Changes to a nanobody designed against tropomodulin

The target was tropomodulin from Didymodactylos carnosus, possibly a single domain of it.

Target sequence: MVDNAFEKAIAKFANELKEHKTLTELDLVSNQISAREGEALAEALTVNNTLTQLHLGNNEIFDRGCEALAEALKVNNTLTKLYLAENRITETRGEALAEALKVNTTRTQPDICKTY

Starting nanobody (both chains numbered sequentially): DVQLVESGGGLVNPGGSLRLSCAASGRSFSLFIMGWFRQAPGKEREFVVAIYGDVTTNDAVSLEGRFTISRDNAKNTVYLQINSLRPEDTAVYYCASLFSFNTDRARNPEDYDYWGQGTLVTVSS

Co-folded model of the target and the binder:
């Protein structure tokens, strides 16, 4: 059964994150975050410019969510740490994300996707 | 899914104290706004107090200092300490969570995403 209430809550949360001015670290470890919810967070990252660390370990992001996050990181220059361990991301998609991180000169945490 | 279960309610004499607990399960709540509400017989549910964000950014709102909220993230539990109880504090007390950064929403019960079943506090008259 799909939990539509949480999807709505995370979508609202992601929309608010776009405009948040002070939050620098967001910890969503072990929240059963889906690929669709990951896409909502990725969209927020294209606009938010204050978050520097995002912890998404042990969720259900999958390759689809990872691709959305990688695309967001092409334009987001403030996120320096992205933790995606245990999200069922294939090696190929993890490598794509790591490559996206290399083009952002503000990154200081190189091993964000090591545990696909 | 977030599940919220309140406990600690009961019958108490005026001037007494109670500590209510709200155990959260399912998903992490360290970044949720957690609120306490109460509903007296025949009344609308009213805001009591909330705790915001992680422990480093929390703002608490309490009535006359008699209601104190606290959070234990290791146990995924929020507490409501109620002191100097009065007969008008008699109500069902509800714990709720709101997945939002907007603290203005914390006072509106209609904005909350998840609710507990409630625990009854009865203060002798």
């Amino acid at each position: 059964m799909v939990d539509n209430a949480f999807e709505k809550a995370i979508a609202k949360f992601a929309n608010e994150l776009k405009e948040h001015k002070t939050l620098t670290e967001l910890d969503l470890v072990s929240n059963q975050i889906s690929a669709r919810e990951g896409e909502a967070l990725a969209e927020a990252l294209t606009v938010n410019n204050t978050l520097t660390q995002l912890h998404l370990g042990n969720n259900e992001i999958f390759d689809r969510g990872c691709e959305a996050l990688a695309e967001a990181l092409k334009v987001n220059n403030t996120l320096t740490k992205l933790y995606l361990a245990e999200n069922r991301i294939t090696e190929t998609r993890g490598e794509a994300l790591a490559e996206a991180l290399k083009v952002n000169t503000t990154r200081t945490q190189p091993d964000i996707c090591k545990t696909y | 899914d977030v599940q919220l279960v309140e406990s600690g309610g009961g019958l108490v004499n005026p001037g007494g104290s109670l500590r209510l607990s709200c155990a959260a399960s399912g998903r992490s709540f360290s970044l949720f706004i957690m609120g306490w509400f109460r509903q007296a017989p025949g009344k609308e549910r009213e805001f009591v107090v909330a705790i915001y964000g992680d422990v480093t950014t929390n703002d608490a709102v309490s009535l006359e200092g008699r209601f104190t909220i606290s959070r234990d993230n290791a146990k995924n539990t929020v507490y409501l300490q109620i002191n100097s109880l009065r007969p008008e504090d008699t109500a069902v007390y509800y714990c709720a969570s709101l997945f939002s950064f907007n603290t203005d929403r914390a006072r509106n019960p209609e904005d909350y995403d998840y609710w507990g079943q409630g625990t009854l506090v009865t203060v002798s008259s």

Every structure and outcome here was computed, and none has been confirmed by experiment.

Mutant 1 combined R27Q, S28G and S30W in the binder's CDR1 with L98F in CDR3. R27 had rested on target F6 and hydrogen-bonded to the backbone of target N31 and Q32, while the S28 backbone bonded to that same N31. Binder S30 and L98 had made little or no contact. The prediction was that binding fell sharply. No reliable pose emerged, so no single change could be blamed, and the starting design remained the parent sequence.

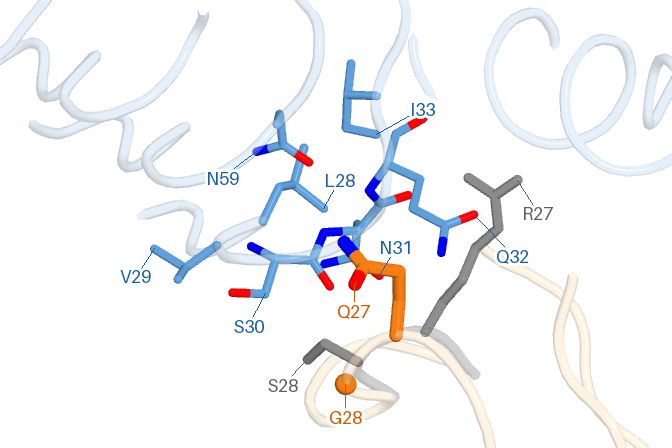
R27Q and S28G laid onto the earlier pose near target S30, N31 and Q32, with old side chains gray, new ones orange and target residues blue. In every panel, a dashed line is a polar contact in that particular model; the text goes by what most predictions agree on, which may be fewer bonds.

Mutant 2 made two CDR3 changes, F99L and F101L. F99 had lain against target F6, A9, I10 and F13 on a helix. F101 had covered target F13, E16, L17, H20 and L23, its backbone hydrogen-bonded to E16. Predicted engagement of the target intensified. The leucines kept all these contacts, and binder S28 settled against target N31. This largely hydrophobic surface may have accommodated leucine more easily than a rigid ring, though neither change was tested alone. Both entered the parent sequence.

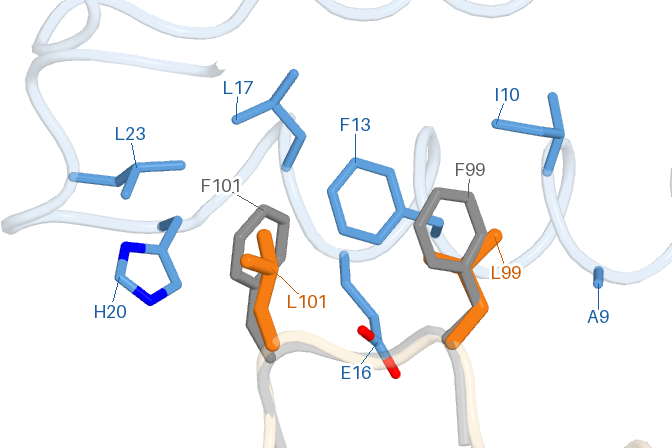
F99L and F101L beside target A9, I10, F13, E16 and L17.

Mutant 3 carried L31A in CDR1, where the leucine had leaned on target L28. In the modelled complex it bound more favorably than the parent sequence. Alanine only grazed target L26, D27 and L28, but new backbone hydrogen bonds linked binder G26 to target Q32 and binder S28 to target S30. Binder R27 gave up its contacts with target Q32 and E37. The smaller side chain probably let CDR1 sit more closely against the target loop. L31A was kept.

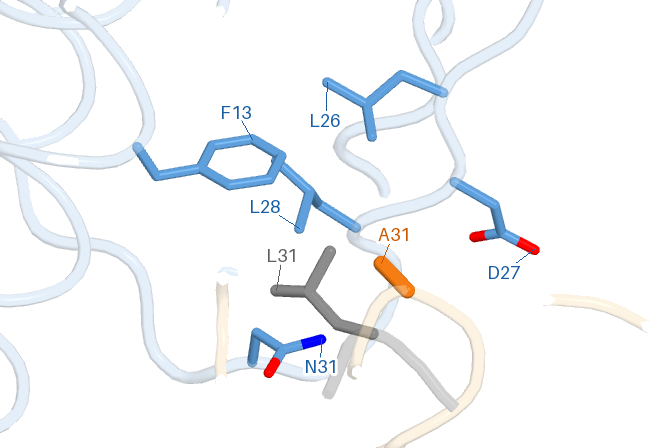
L31A next to target L26, D27 and L28.

Mutant 4 paired S28N in CDR1 with R105L in CDR3. S28 had touched target S30 and bonded through its backbone to target S30 and N31. R105 had formed a salt bridge with target E16 while lying against the positively charged K12. The predicted result was an improvement. N28 preserved the serine's contacts, and L105 merely brushed target K12 and E16. Relief of charge repulsion may have outweighed the lost salt bridge, but the asparagine could also have contributed. Both changes were carried forward.

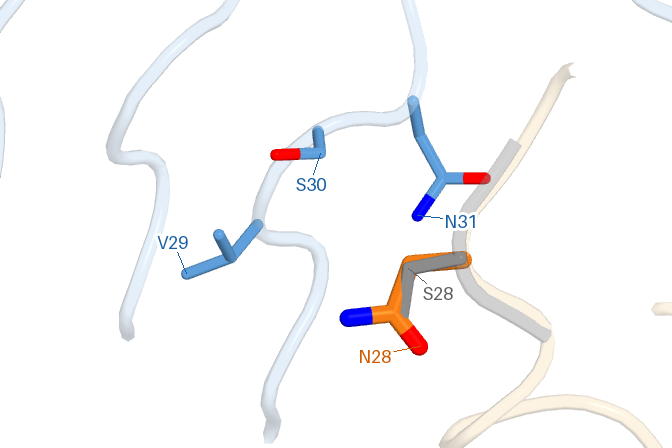
S28N alongside target V29, S30 and N31.

Mutant 5 carried D104E, at a CDR3 position with no lasting contact with the target. Predicted binding was essentially flat. The glutamate found no partner either, so lengthening the side chain while keeping its charge apparently mattered little. The parent sequence kept D104.

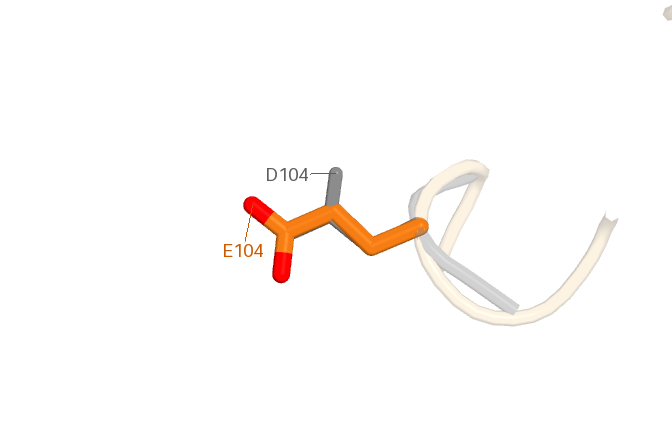
D104E, with no target residue near enough to be drawn.

Mutant 6 joined F32N in CDR1 to Y114R in CDR3. F32 had lightly touched target F6 and N31, and Y114 had hydrogen-bonded to target D3. Modelled engagement waned greatly. R114 formed a salt bridge with D3, but binder N32 held no contact and L99 came away from target F6. Weaker hydrophobic cover around F6 was a possible cause, and the new charge pair did not rescue the mutant. Neither change was kept.

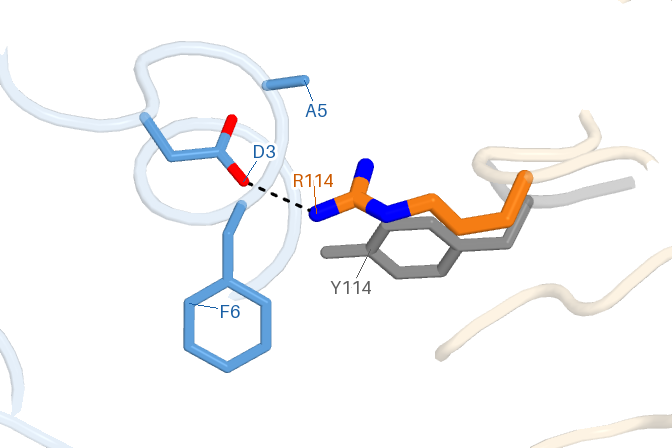
Y114R near target D3, A5 and F6.

Mutant 7 introduced L98V and Y114L in CDR3, replacing a leucine that grazed target K12 and the tyrosine bonded to target D3. It was predicted to bind about as favorably as the parent sequence. Neither new residue held a contact. Binder R27 lost a salt bridge to D3 and L99 left target A9, while N28 gained a hydrogen bond to the backbone of target V29. The D3 contacts therefore seemed dispensable. The parent sequence stood.

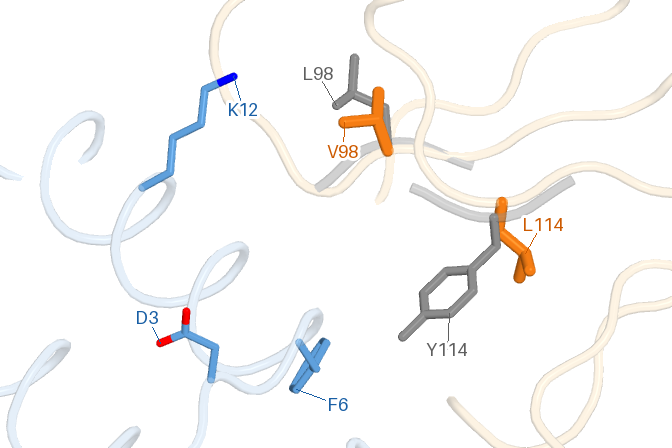
Y114L and L98V with target D3, F6 and K12.

Mutant 8 carried L101D alone. The leucine had nestled among target F13, E16, L17 and H20, with a backbone hydrogen bond to E16. The computed outcome was a large setback, and the binder could no longer be placed reliably. Aspartate would have put a negative charge on a hydrophobic patch and next to the negative E16, probably incurring both repulsion and a cost for shedding water. L101 was retained.

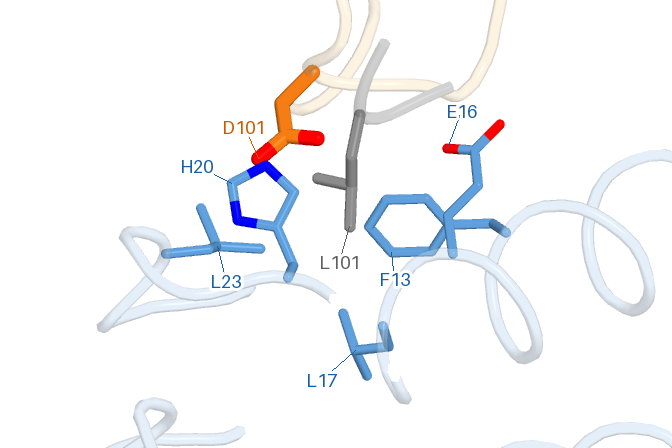
L101D among target F13, E16, L17, H20 and L23.

Mutant 9 combined L101F, at the same patch, with N102S, whose asparagine had just reached target E16. Binding was predicted to drop steeply. F101 kept the leucine's contacts and added target L23, while S102 still only grazed E16. Binder F32 and D113 gained packing, but N28 lost its hold on target S30 and Y114 its bond to target D3. The larger ring may have shifted the binder at the expense of CDR1, although the serine's part was unknown. Both changes were dropped.

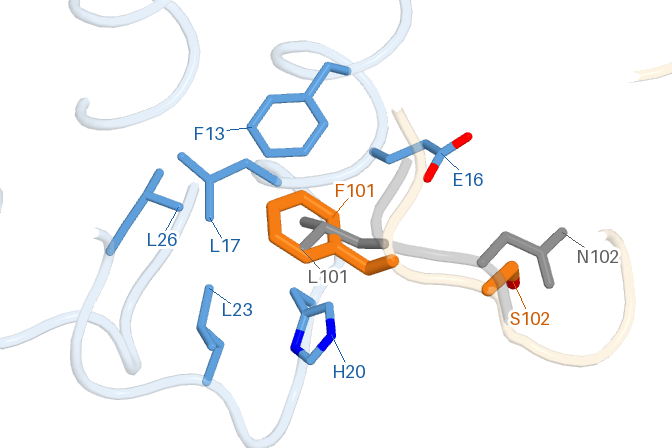
L101F and N102S near target F13, E16, H20 and L23.

Mutant 10 placed A31N in CDR1, where alanine had skimmed target L26, D27 and L28. Predicted engagement waned. The asparagine pressed on target D27 and hydrogen-bonded to its backbone, while binder L101 reached target L23 and Y114 reached target F6. These added contacts did not explain the decline. Since alanine had also outperformed leucine, the position probably had little room to spare. A31 stayed.

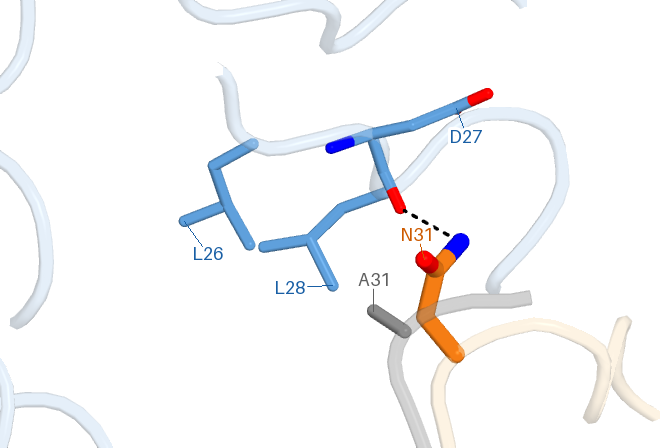
A31N facing target L26, D27 and L28.

Mutant 11 carried L99P in CDR3, removing a leucine that spanned target F6, A9, I10 and F13. In the model it bound far less favorably than the parent sequence. Proline reached only A9. Binder Y114 lost its bond to target D3, and new contacts from N28 and F32 did not compensate. The short ring probably left much of the hydrophobic helix face uncovered and may also have distorted the loop. L99 was retained.

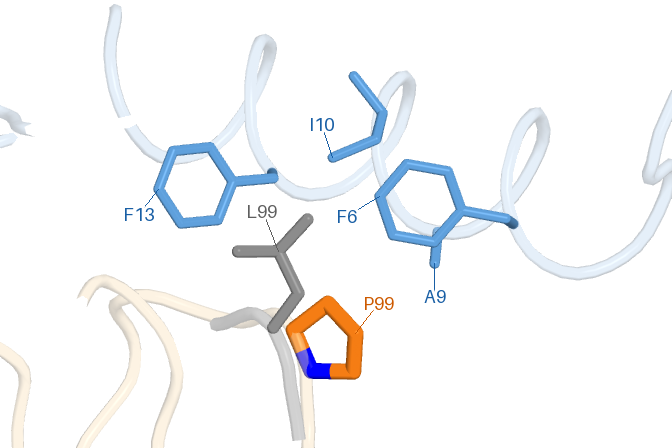
L99P opposite target F6, A9, I10 and F13.

Mutant 12 paired N102Q with L105V in CDR3. Both original residues had lightly touched target E16, and L105 had also brushed target K12. The prediction amounted to a setback. Q102 lay against E16 and V105 lost contact. Binder F32 gained target F13 and L28, but L99 slipped off F13 and N28 off target S30. These losses suggested a less favorable seating of the binder, which could not be traced to either change alone. The parent sequence was unchanged.

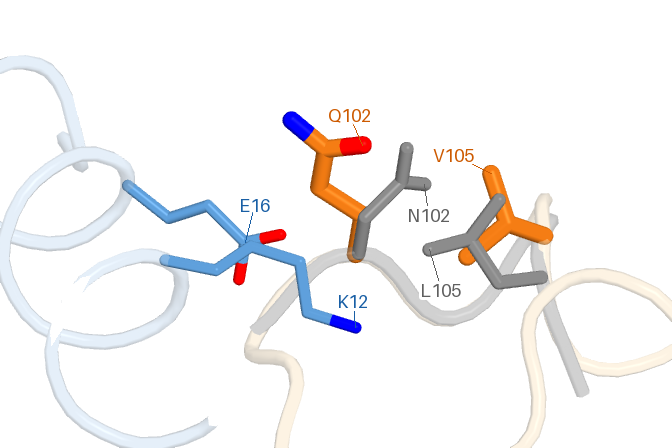
N102Q and L105V beside target K12 and E16.

Mutant 13 spread N28Y, Y52V, L99V and L101M across the three CDRs. N28 had held target S30 and N31, Y52 had grazed target L23, and the leucines had covered the target helix from F6 to H20. Predicted binding went far down, and no dependable pose was found. Disturbing the loop and helix contacts together may have been too much, even with hydrophobic replacements at 99 and 101. None of the changes was kept.

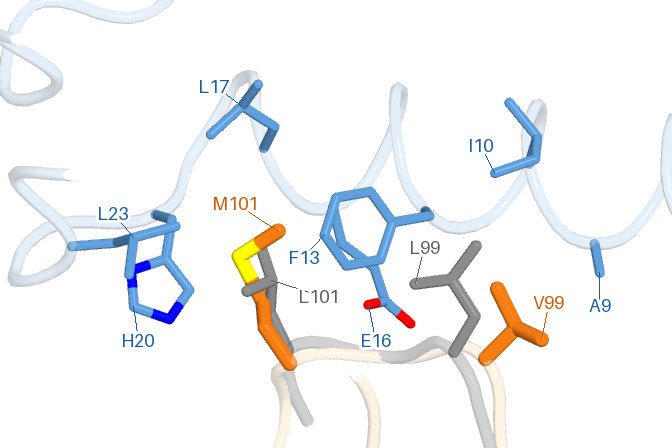
L101M and L99V with target A9, I10, F13, E16 and L17.

Mutant 14 combined N28T and L101F, again replacing the residue bonded to target S30 and N31 and the leucine beside target F13 and L17. Computed engagement weakened greatly. F101 extended to target L23 and L26, and binder D113 formed a salt bridge with target K12. However, T28 bonded only to the backbone of target V29, and the bonds from binder G26 to target Q32 and Y114 to target D3 disappeared. As in mutant 9, broader contact at 101 accompanied a looser CDR1, though the threonine may have been responsible here. Both changes were dropped.

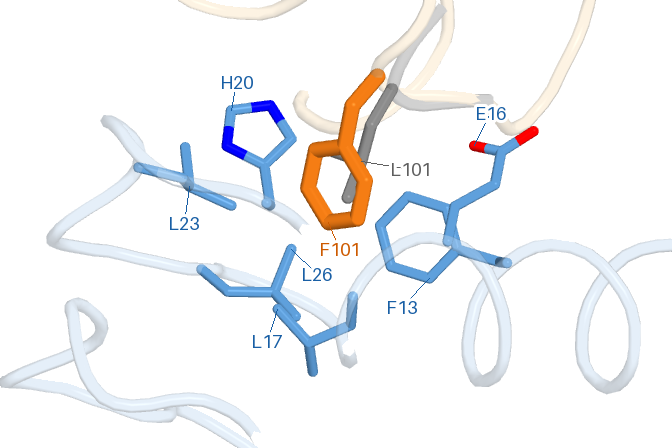
L101F amid target F13, L17, L23 and L26.

Mutant 15 carried R27V in CDR1. The arginine had formed a salt bridge with target D3, rested on target F6 and hydrogen-bonded to the backbone of target N31. The mutant was predicted to bind less favorably than the parent sequence. Valine touched only target N31. Binder N28 traded its target S30 contacts for a bond to target V29, and Y114 lost D3. Arginine's long stem and hydrogen-bonding tip probably helped to position CDR1 in a way valine could not. R27 stayed.

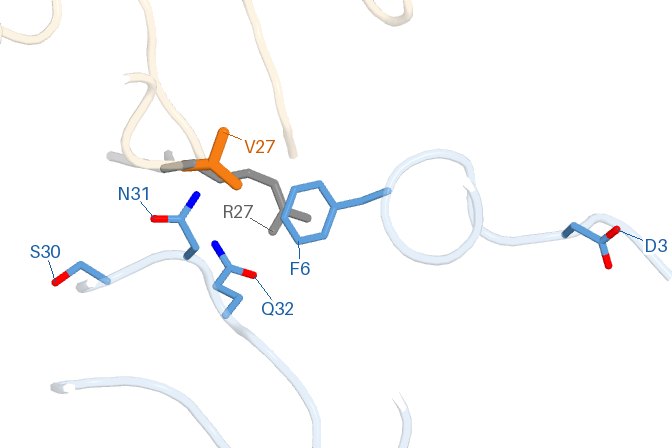
R27V near target D3, F6, N31 and Q32.

Mutant 16 combined N28S, A31L, Y52F and N102G. N28 had been bonded to target S30 and N31, while A31, Y52 and N102 had lightly touched target L26 to L28, L23 and E16, respectively. The modelled outcome was a severe setback, with no trustworthy pose. Restoring leucine at 31 reversed an earlier predicted gain and may have crowded CDR1, but the other changes obscured its share. The parent sequence stood.

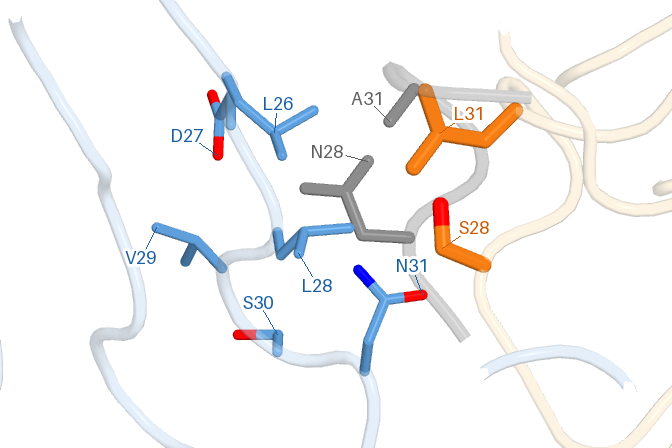
N28S and A31L along target L26 to N31.

Mutant 17 altered the same positions, and so the same contacts, with N28P, A31T, Y52F and N102Y. Binding was predicted to fall a long way. T31 hydrogen-bonded to target N31, Y102 lay on target E16 and H20, F52 made no lasting contact, and binder D111 and D113 engaged target K12. P28 touched only target Q32, while binder R27 lost its bonds to target D3 and N31. Proline has no backbone NH to donate, which may have helped to undo the pairing of CDR1 with the target loop. None of these changes was kept.

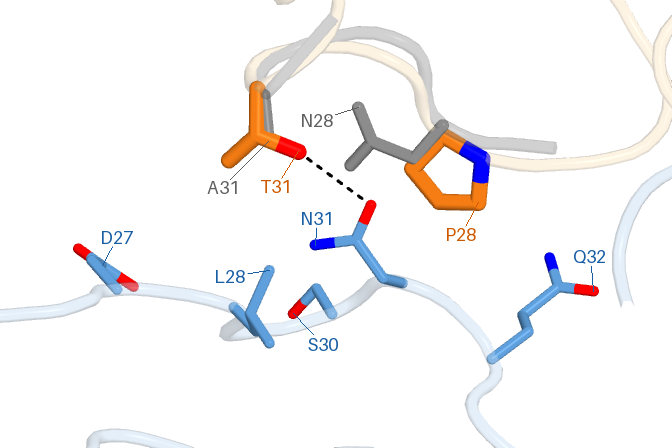
N28P and A31T near target D27, S30, N31 and Q32, with the old binder laid onto the new pose.

Mutant 18 combined G26Q and F32W in CDR1 with N102R and T103P in CDR3. The G26 backbone had bonded to target Q32, F32 had grazed target F6 and N31, N102 had brushed target E16, and T103 had made no lasting contact. Predicted engagement intensified. Q26 kept the backbone bond, and W32 both rested on F6 and hydrogen-bonded to N31. R102 lay against E16, P103 stayed clear of the target, and binder L101 regained target L23. Tryptophan's large ring and NH group plausibly suited this mixed surface, and arginine the nearby negative charge, but no change was isolated. All four were adopted.

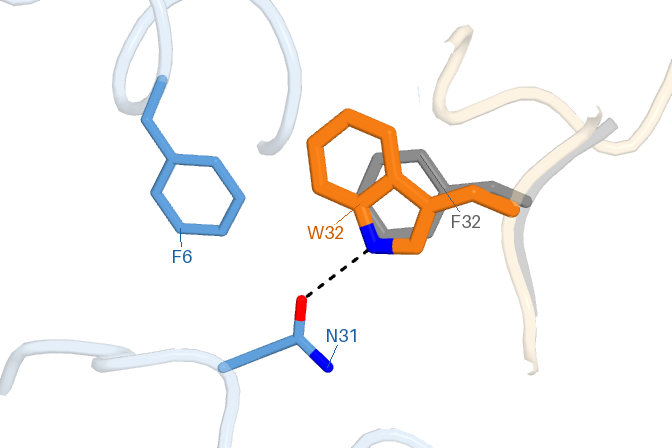
F32W beside target F6 and N31.

Mutant 18 was the best design overall, with a confidently modelled interface and predicted binding far above that of the starting nanobody. It carried G26Q, S28N, L31A, F32W, F99L, F101L, N102R, T103P and R105L.

Final sequence: DVQLVESGGGLVNPGGSLRLSCAASQRNFSAWIMGWFRQAPGKEREFVVAIYGDVTTNDAVSLEGRFTISRDNAKNTVYLQINSLRPEDTAVYYCASLLSLRPDLARNPEDYDYWGQGTLVTVSS

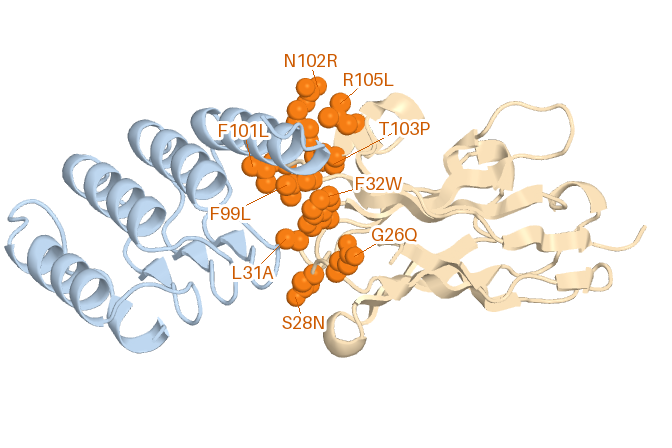
The whole final complex, with the target pale blue, the binder pale orange and side chains that differ from the start shown as orange spheres.

The predictions favored a binder that held two parts of this target at once. On the helix bearing target A9, I10, F13 and L17, they favored hydrophobic CDR3 side chains, with leucine at both 99 and 101. Target E16 took hydrogen bonds from binder S100 and the backbone of 101, with R102 alongside. At the target loop from S30 to Q32, they favored backbone hydrogen bonds from CDR1 positions 26 and 28, a long arginine at 27 and a small alanine at 31. Binder R27 and the aromatic W32 each linked this loop to target F6.

The predictions disfavored aspartate at 101, proline at 99, valine at 27 and larger side chains at 31. Returning phenylalanine to 101 and removing the ring at 32 also fared poorly, though these were tested only alongside other changes. Extra contacts or salt bridges were no guarantee of better predicted binding, and mutants that lost the pairing between binder position 28 and target S30 consistently did worse.